# Shaping a minibinder for a type II secretion protein E domain

This site asks a binder to cover exposed aromatic and aliphatic side chains while accommodating the acidic loops and basic helices around them. Burying nonpolar surface is generally favorable, but stripping water from a polar group is costly unless it finds a new partner. The target is a bacterial type II secretion system protein E domain-containing protein from Bacteria candidate phyla.

Target sequence: MVHQREVGKDTESFGHALKYCLREDPDVIFVGEMRDIETMRFALTAAETGHLLLSTLHTNSAVSSIERIIDVFPSAQHRQIRTQLAATMEAIFSQALLPGTGGGLVLAVEVLTATPAVRAMIRDGREHEIYGSIQTGQKYGMQTFNMSLARLVKSGEVRRSVALSYTRNSEELKRMLEEKEVKNSPQR

Starting minibinder, 91 residues: MSERERALRRLLRLVRRVLRSLGIRVGDDVRIEVDDGEDPHIRIFFAPTLRNRQLRASIVAILLRRRLRGRGFEVTVYLTPDEFSIEVRYV

In silico complex, binder last:
Amino acid sequence: MVHQREVGKDTESFGHALKYCLREDPDVIFVGEMRDIETMRFALTAAETGHLLLSTLHTNSAVSSIERIIDVFPSAQHRQIRTQLAATMEAIFSQALLPGTGGGLVLAVEVLTATPAVRAMIRDGREHEIYGSIQTGQKYGMQTFNMSLARLVKSGEVRRSVALSYTRNSEELKRMLEEKEVKNSPQR
Amino acid sequence: MSERERALRRLLRLVRRVLRSLGIRVGDDVRIEVDDGEDPHIRIFFAPTLRNRQLRASIVAILLRRRLRGRGFEVTVYLTPDEFSIEVRYV
């Protein structure tokens, strides 16, 4: 009982800490389940009034999350929504829970943060270019889903085979698992 | 006391407040190093045992960057297999 409750509390305590942060900083809104147009519209309106919008969606991709947000709205509104999103978005967390080597669940996450370049890409409908910004934006706290998976594998928290089953680009992940070492290719 | 030393003390208080609001415990979950020399900065090292370390470090960095915007600090994230840390440098 105690072990199960403590593990569950630890997993959910991060979500609880985010809600606690909202009380201490009223400018922060966590939107983990944006499923309909009214929720999306409320979030965008709140973000325009200076709120920090944090979103977690059931996707493995920040680009997919942006597309999903825009696609909730009628196509006639897409230009307006792109402008609003580009101006107000601060971060998108696209996350998945994986079986850990320790028997529990481990979080992998893609993090996109809004730089001027990212904002322009959203505004101009060039979301497909954002992935490159994530790959090179580590100093802004950005990381691709594969970077997160690779780190979890290298730290021993997730098995390689499990990480490969959760990625949409296994060739990229395989290369990352090799690149961490100095480039003594081929590595055997 | 210089303006930079005063700013660094305010920064440390902000860092601790952000960590506390996220349930991240100094000493157990993170280690904070303060350098008040010629290039003043703070570094936050996330322990390997911290659950969801990647997400937590990213959120801390985002919150710090938002709250420090325009106040003369840069926030840099270091995410390697050996180091999960955030550096906040007074510029």

Binder helix 2 initially lays L55, I59 and I62 against target F93, while its arginines reach toward acidic side chains and backbone groups. Binder strand 3 runs beside target K139 and G141.

Nothing here is measured in a lab: structures are predicted, and each effect is judged from the computed interface. Each mutant is compared with the parent sequence, the best design so far, and only advantageous mutants are carried forward.

## 1. I62A

I62A is predicted to be damaging. In the parent sequence, this helix 2 isoleucine rests against target F93. The mutant cannot be placed reliably on the target, so its contacts are unknown, but alanine may be too small for the space.

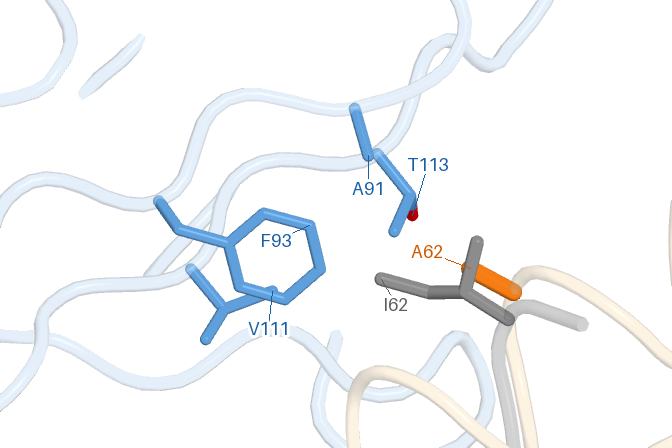
I62A near target A91, F93, V111 and T113, with the old side chain gray, the new one orange and target residues blue. Only one of the repeated predictions is pictured each time, with dashes for its possible hydrogen bonds; only those that persist from model to model count as bonds in the text.

## 2. F45W

F45W, in strand 2, is predicted to be tolerated. Neither ring makes lasting contact with the target. Binder S58 gains a hydrogen bond to the backbone of target G141, without evident benefit.

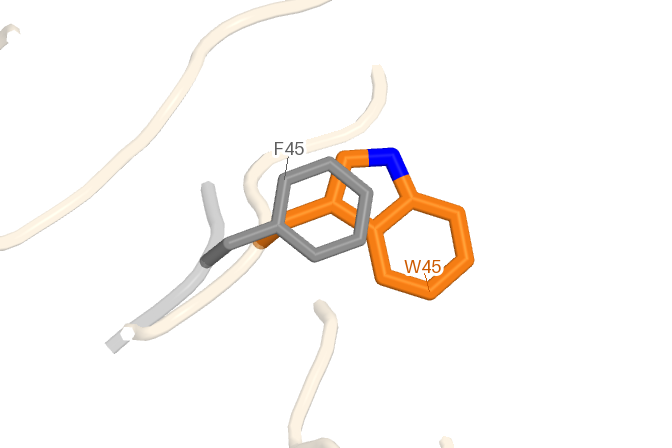
F45W, with no target residue near enough to draw.

## 3. Q54S

The helix 2 change Q54S is predicted to be tolerated. Glutamine hydrogen-bonds to target S148, whereas serine bonds to target Q143, and the bond from binder S58 to target G141 appears again. One polar contact seems able to replace another here.

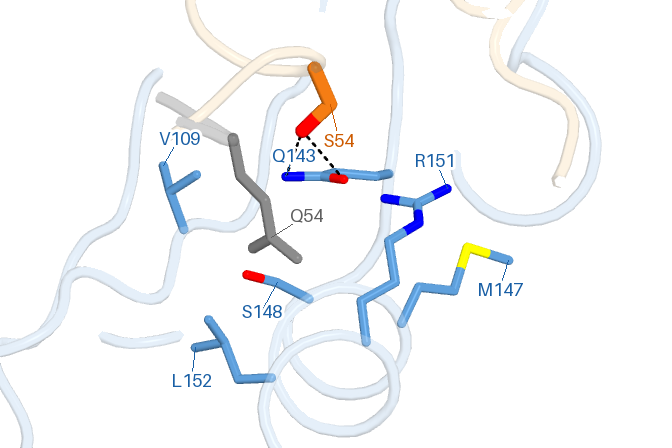
Q54S beside target Q143, S148 and R151.

## 4. N52F/I62T/L63I

The triple mutant N52F/I62T/L63I is predicted to be advantageous and becomes the parent sequence. In the loop before helix 2, asparagine touches target L107; phenylalanine reaches target F14 and L97 as well, plausibly burying more nonpolar surface.

Within helix 2, T62 trades isoleucine's packing against target F93 for glancing contacts with target L54, E90, A91 and F93. Position 63 grazes target L52 before and after. Because the changes arrive together, none can take the credit alone.

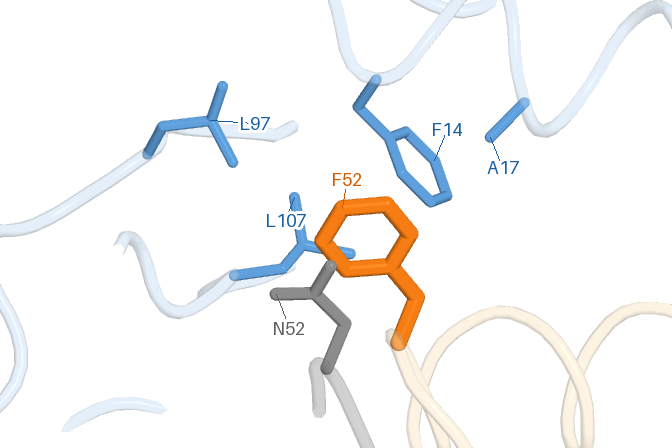
N52F among target F14, L97 and L107.

## 5. Q54W

Q54W is predicted to be severely damaging. The glutamine now hydrogen-bonds to target Q143, S148 and R151, while the tryptophan mutant yields no dependable arrangement of the complex. Since serine is tolerated in an earlier parent sequence, the likely problem is a bulky, largely nonpolar ring in a polar niche.

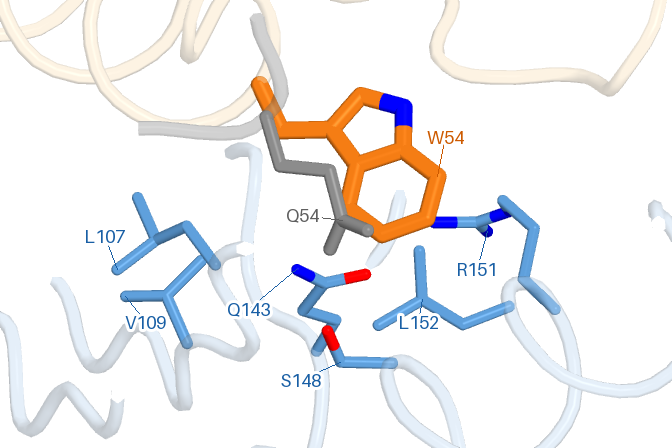
Q54W near target Q143, S148, R151 and L152.

## 6. R43H/P81A

Together, R43H/P81A are predicted to be advantageous, and both are kept. In strand 2, arginine has no persistent partner, but histidine meets target P186. In the loop after strand 3, proline's contact with target R151 gives way to a backbone hydrogen bond from A81 to target E181, and binder L79 picks up packing against target R151.

Alanine has the backbone NH that proline lacks, which may permit the new bond, although neither change is tested separately.

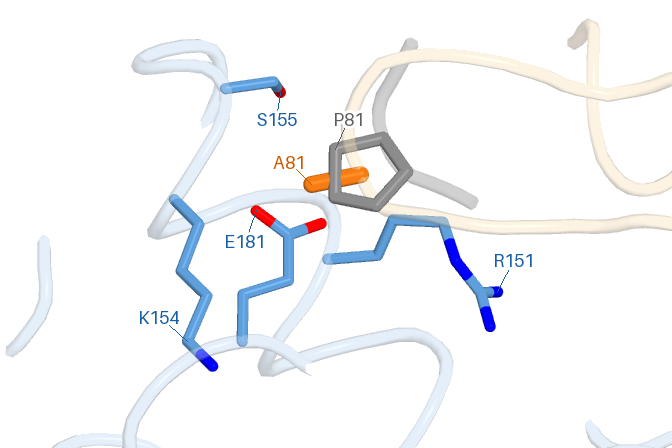
P81A beside target R151, K154 and E181.

## 7. I59M

I59M, in helix 2, is predicted to be advantageous and joins the parent sequence. Isoleucine at this stage contacts target F93, whereas methionine spans target L18 and F93. Its longer, flexible side chain probably fits this nonpolar surface more closely.

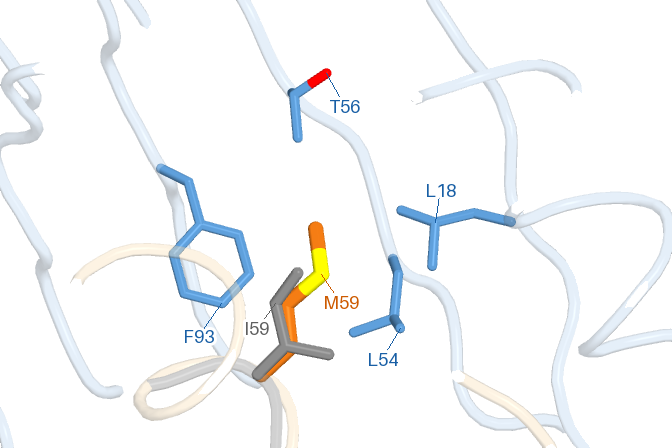
I59M near target L18, L54 and F93.

## 8. V77A

The strand 3 change V77A is predicted to be strongly damaging. The main-chain hydrogen bond with target K139 survives, but valine's packing against target Y140 and G141 disappears.

Binder L79 gains contact with target G141 and swaps packing against target R151 for a backbone hydrogen bond to it. Binder S21 also gains a main-chain bond with target C21. These additions apparently cannot replace valine's two methyl groups.

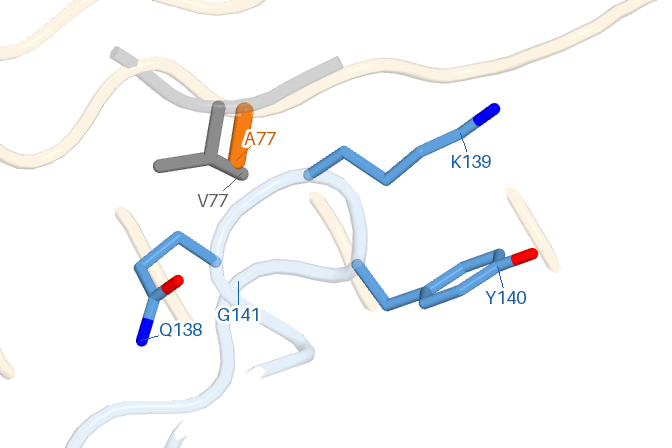
V77A beside target K139, Y140 and G141.

## 9. V77A/T80G

V77A/T80G is predicted to be severely damaging. A77 again keeps its backbone bond and loses its packing. In the following loop, threonine rests on target K183, while glycine only brushes target R151. Binder L79 shifts from target R151 to G141, and binder S58 loses target F93. V77A alone could account for the result, leaving the effect of T80G uncertain.

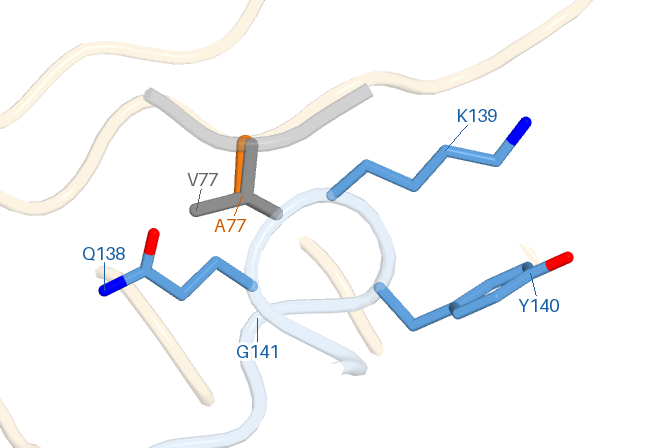
V77A with target Q138 through G141.

## 10. D82H

D82H, in the loop after strand 3, is predicted to be advantageous and is carried forward. Aspartate has no stable contact, whereas histidine lies against target S155. Binder A81 gains contact with target R151, though binder I63 loses target L52. The added packing may help, as may removing a negative charge near target E181.

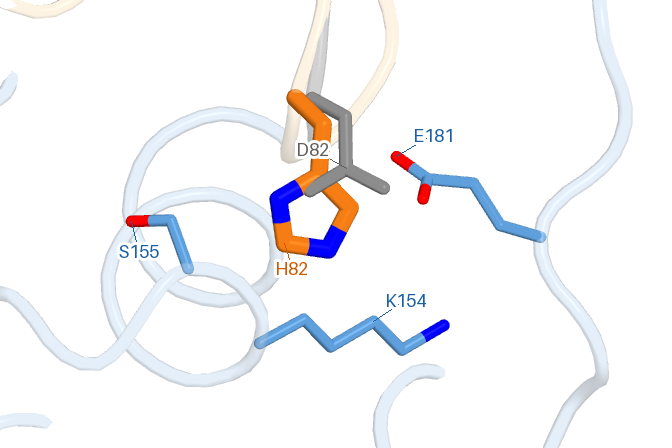
D82H near target K154, S155 and E181.

## 11. S21A/V77A/T80G

The combination S21A/V77A/T80G is predicted to be highly damaging. In helix 1, position 21 exchanges packing against target E24 for a faint touch on target C21. A77 loses target G141, despite keeping its bond to target K139 and adding one to target N184. G80 merely skims target R151 and E181, where threonine sits against the latter.

Other contacts rearrange too, with binder T62 losing target E90 and binder A81 losing target K154. V77A remains the likeliest cause, given its effect alone.

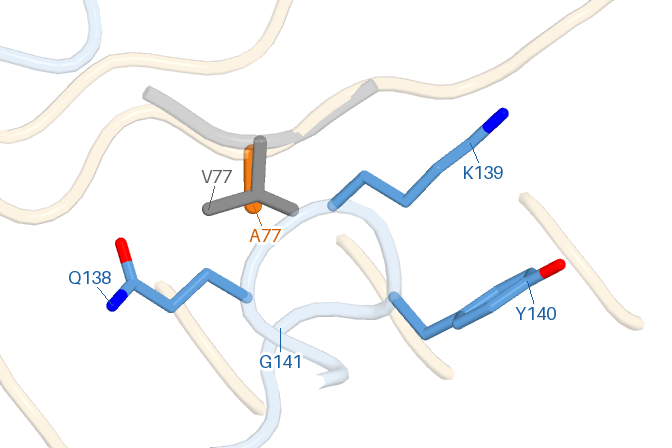
V77A alongside target Q138, K139, Y140 and G141.

## 12. R4K

R4K is predicted to be tolerated. Neither side chain at this helix 1 position engages the target consistently, and the positive charge is preserved, which fits a neutral result.

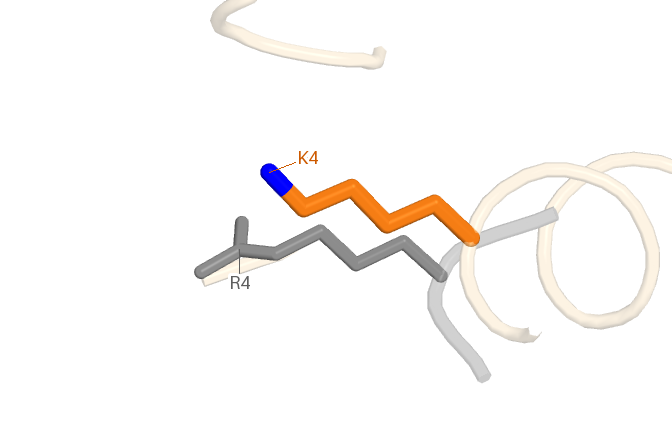
R4K, with no target residue within drawing range.

## 13. L22Y

L22Y, in helix 1, is predicted to be strongly damaging. Leucine lightly touches target C21; tyrosine presses against target D25 and hydrogen-bonds to it, while binder A81 loses target R151. These contacts do not readily explain so large a penalty, though the ring may crowd the acidic loop.

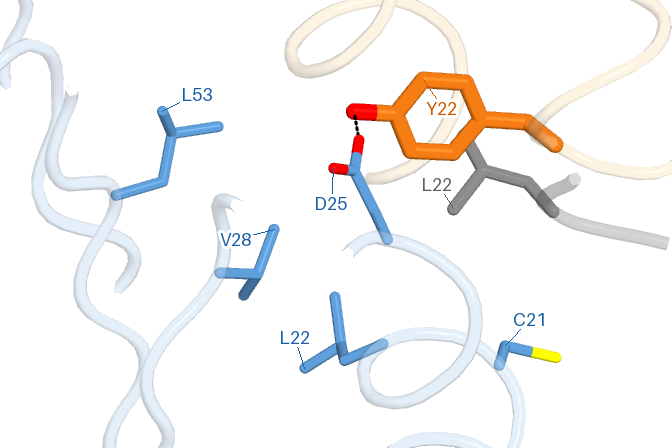
Binder L22Y near target C21, D25 and V28.

## 14. R51P/V77A

R51P/V77A is predicted to be severely damaging. In the loop before helix 2, proline gives up arginine's marginal contact with target L105. A77 holds its bond to target K139 but loses target G141, and binder L79 gains a backbone bond to target R151. The missing valine probably suffices as an explanation, so proline cannot be judged separately.

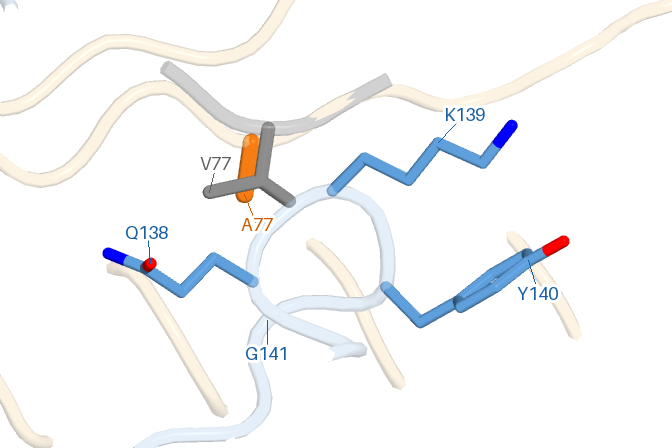
V77A next to target K139, Y140 and G141.

## 15. F45W

Made in the current parent sequence, F45W is predicted to be tolerated. Phenylalanine has no regular target partner, and tryptophan just reaches target P186, apparently too lightly to matter.

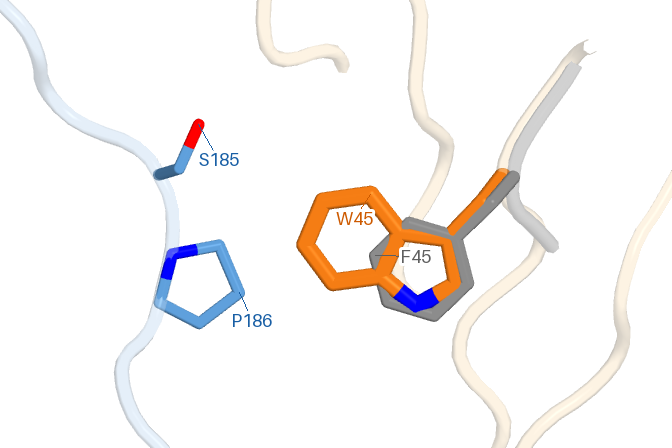
F45W near target S185 and P186.

## What this target wants

The best design is mutant 10, carrying R43H/N52F/I59M/I62T/L63I/P81A/D82H. Its interface is confidently modelled and predicted to be far better than the starting one.

Final sequence: MSERERALRRLLRLVRRVLRSLGIRVGDDVRIEVDDGEDPHIHIFFAPTLRFRQLRASMVATILRRRLRGRGFEVTVYLTAHEFSIEVRYV

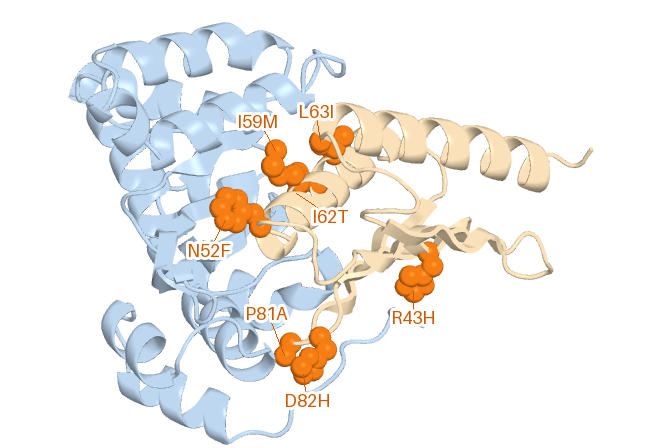
The final complex, with the target pale blue, the binder pale orange and side chains that differ from the start as orange spheres.

The predictions favor a nonpolar center, with binder F52, L55 and a flexible M59 covering target F14, L18, F93, L97 and L107. Beside it, binder T62 meets target E90 and A91, and binder I63 meets target V28. In strand 3, they favor valine at 77, which adds packing against target G141 to a backbone bond with target K139.

Around this center, the favored design is polar. Binder position 54 suits a modest hydrogen-bonding side chain, glutamine or serine. Binder R66 and R69 pair with target E90, binder R67 with target D25 and D27, and binder R65 with the backbone of target K139 and Y140, although no mutant tests these arginines. At the edge, the predictions prefer histidine to aspartate at binder position 82, and favor A81 together with H43.

They disfavor alanine at binder positions 62 and 77, tryptophan at 54 and tyrosine at 22, even where a new hydrogen bond appears. Conservative changes at binder positions 4 and 45, which scarcely meet the target if at all, bring no predicted gain.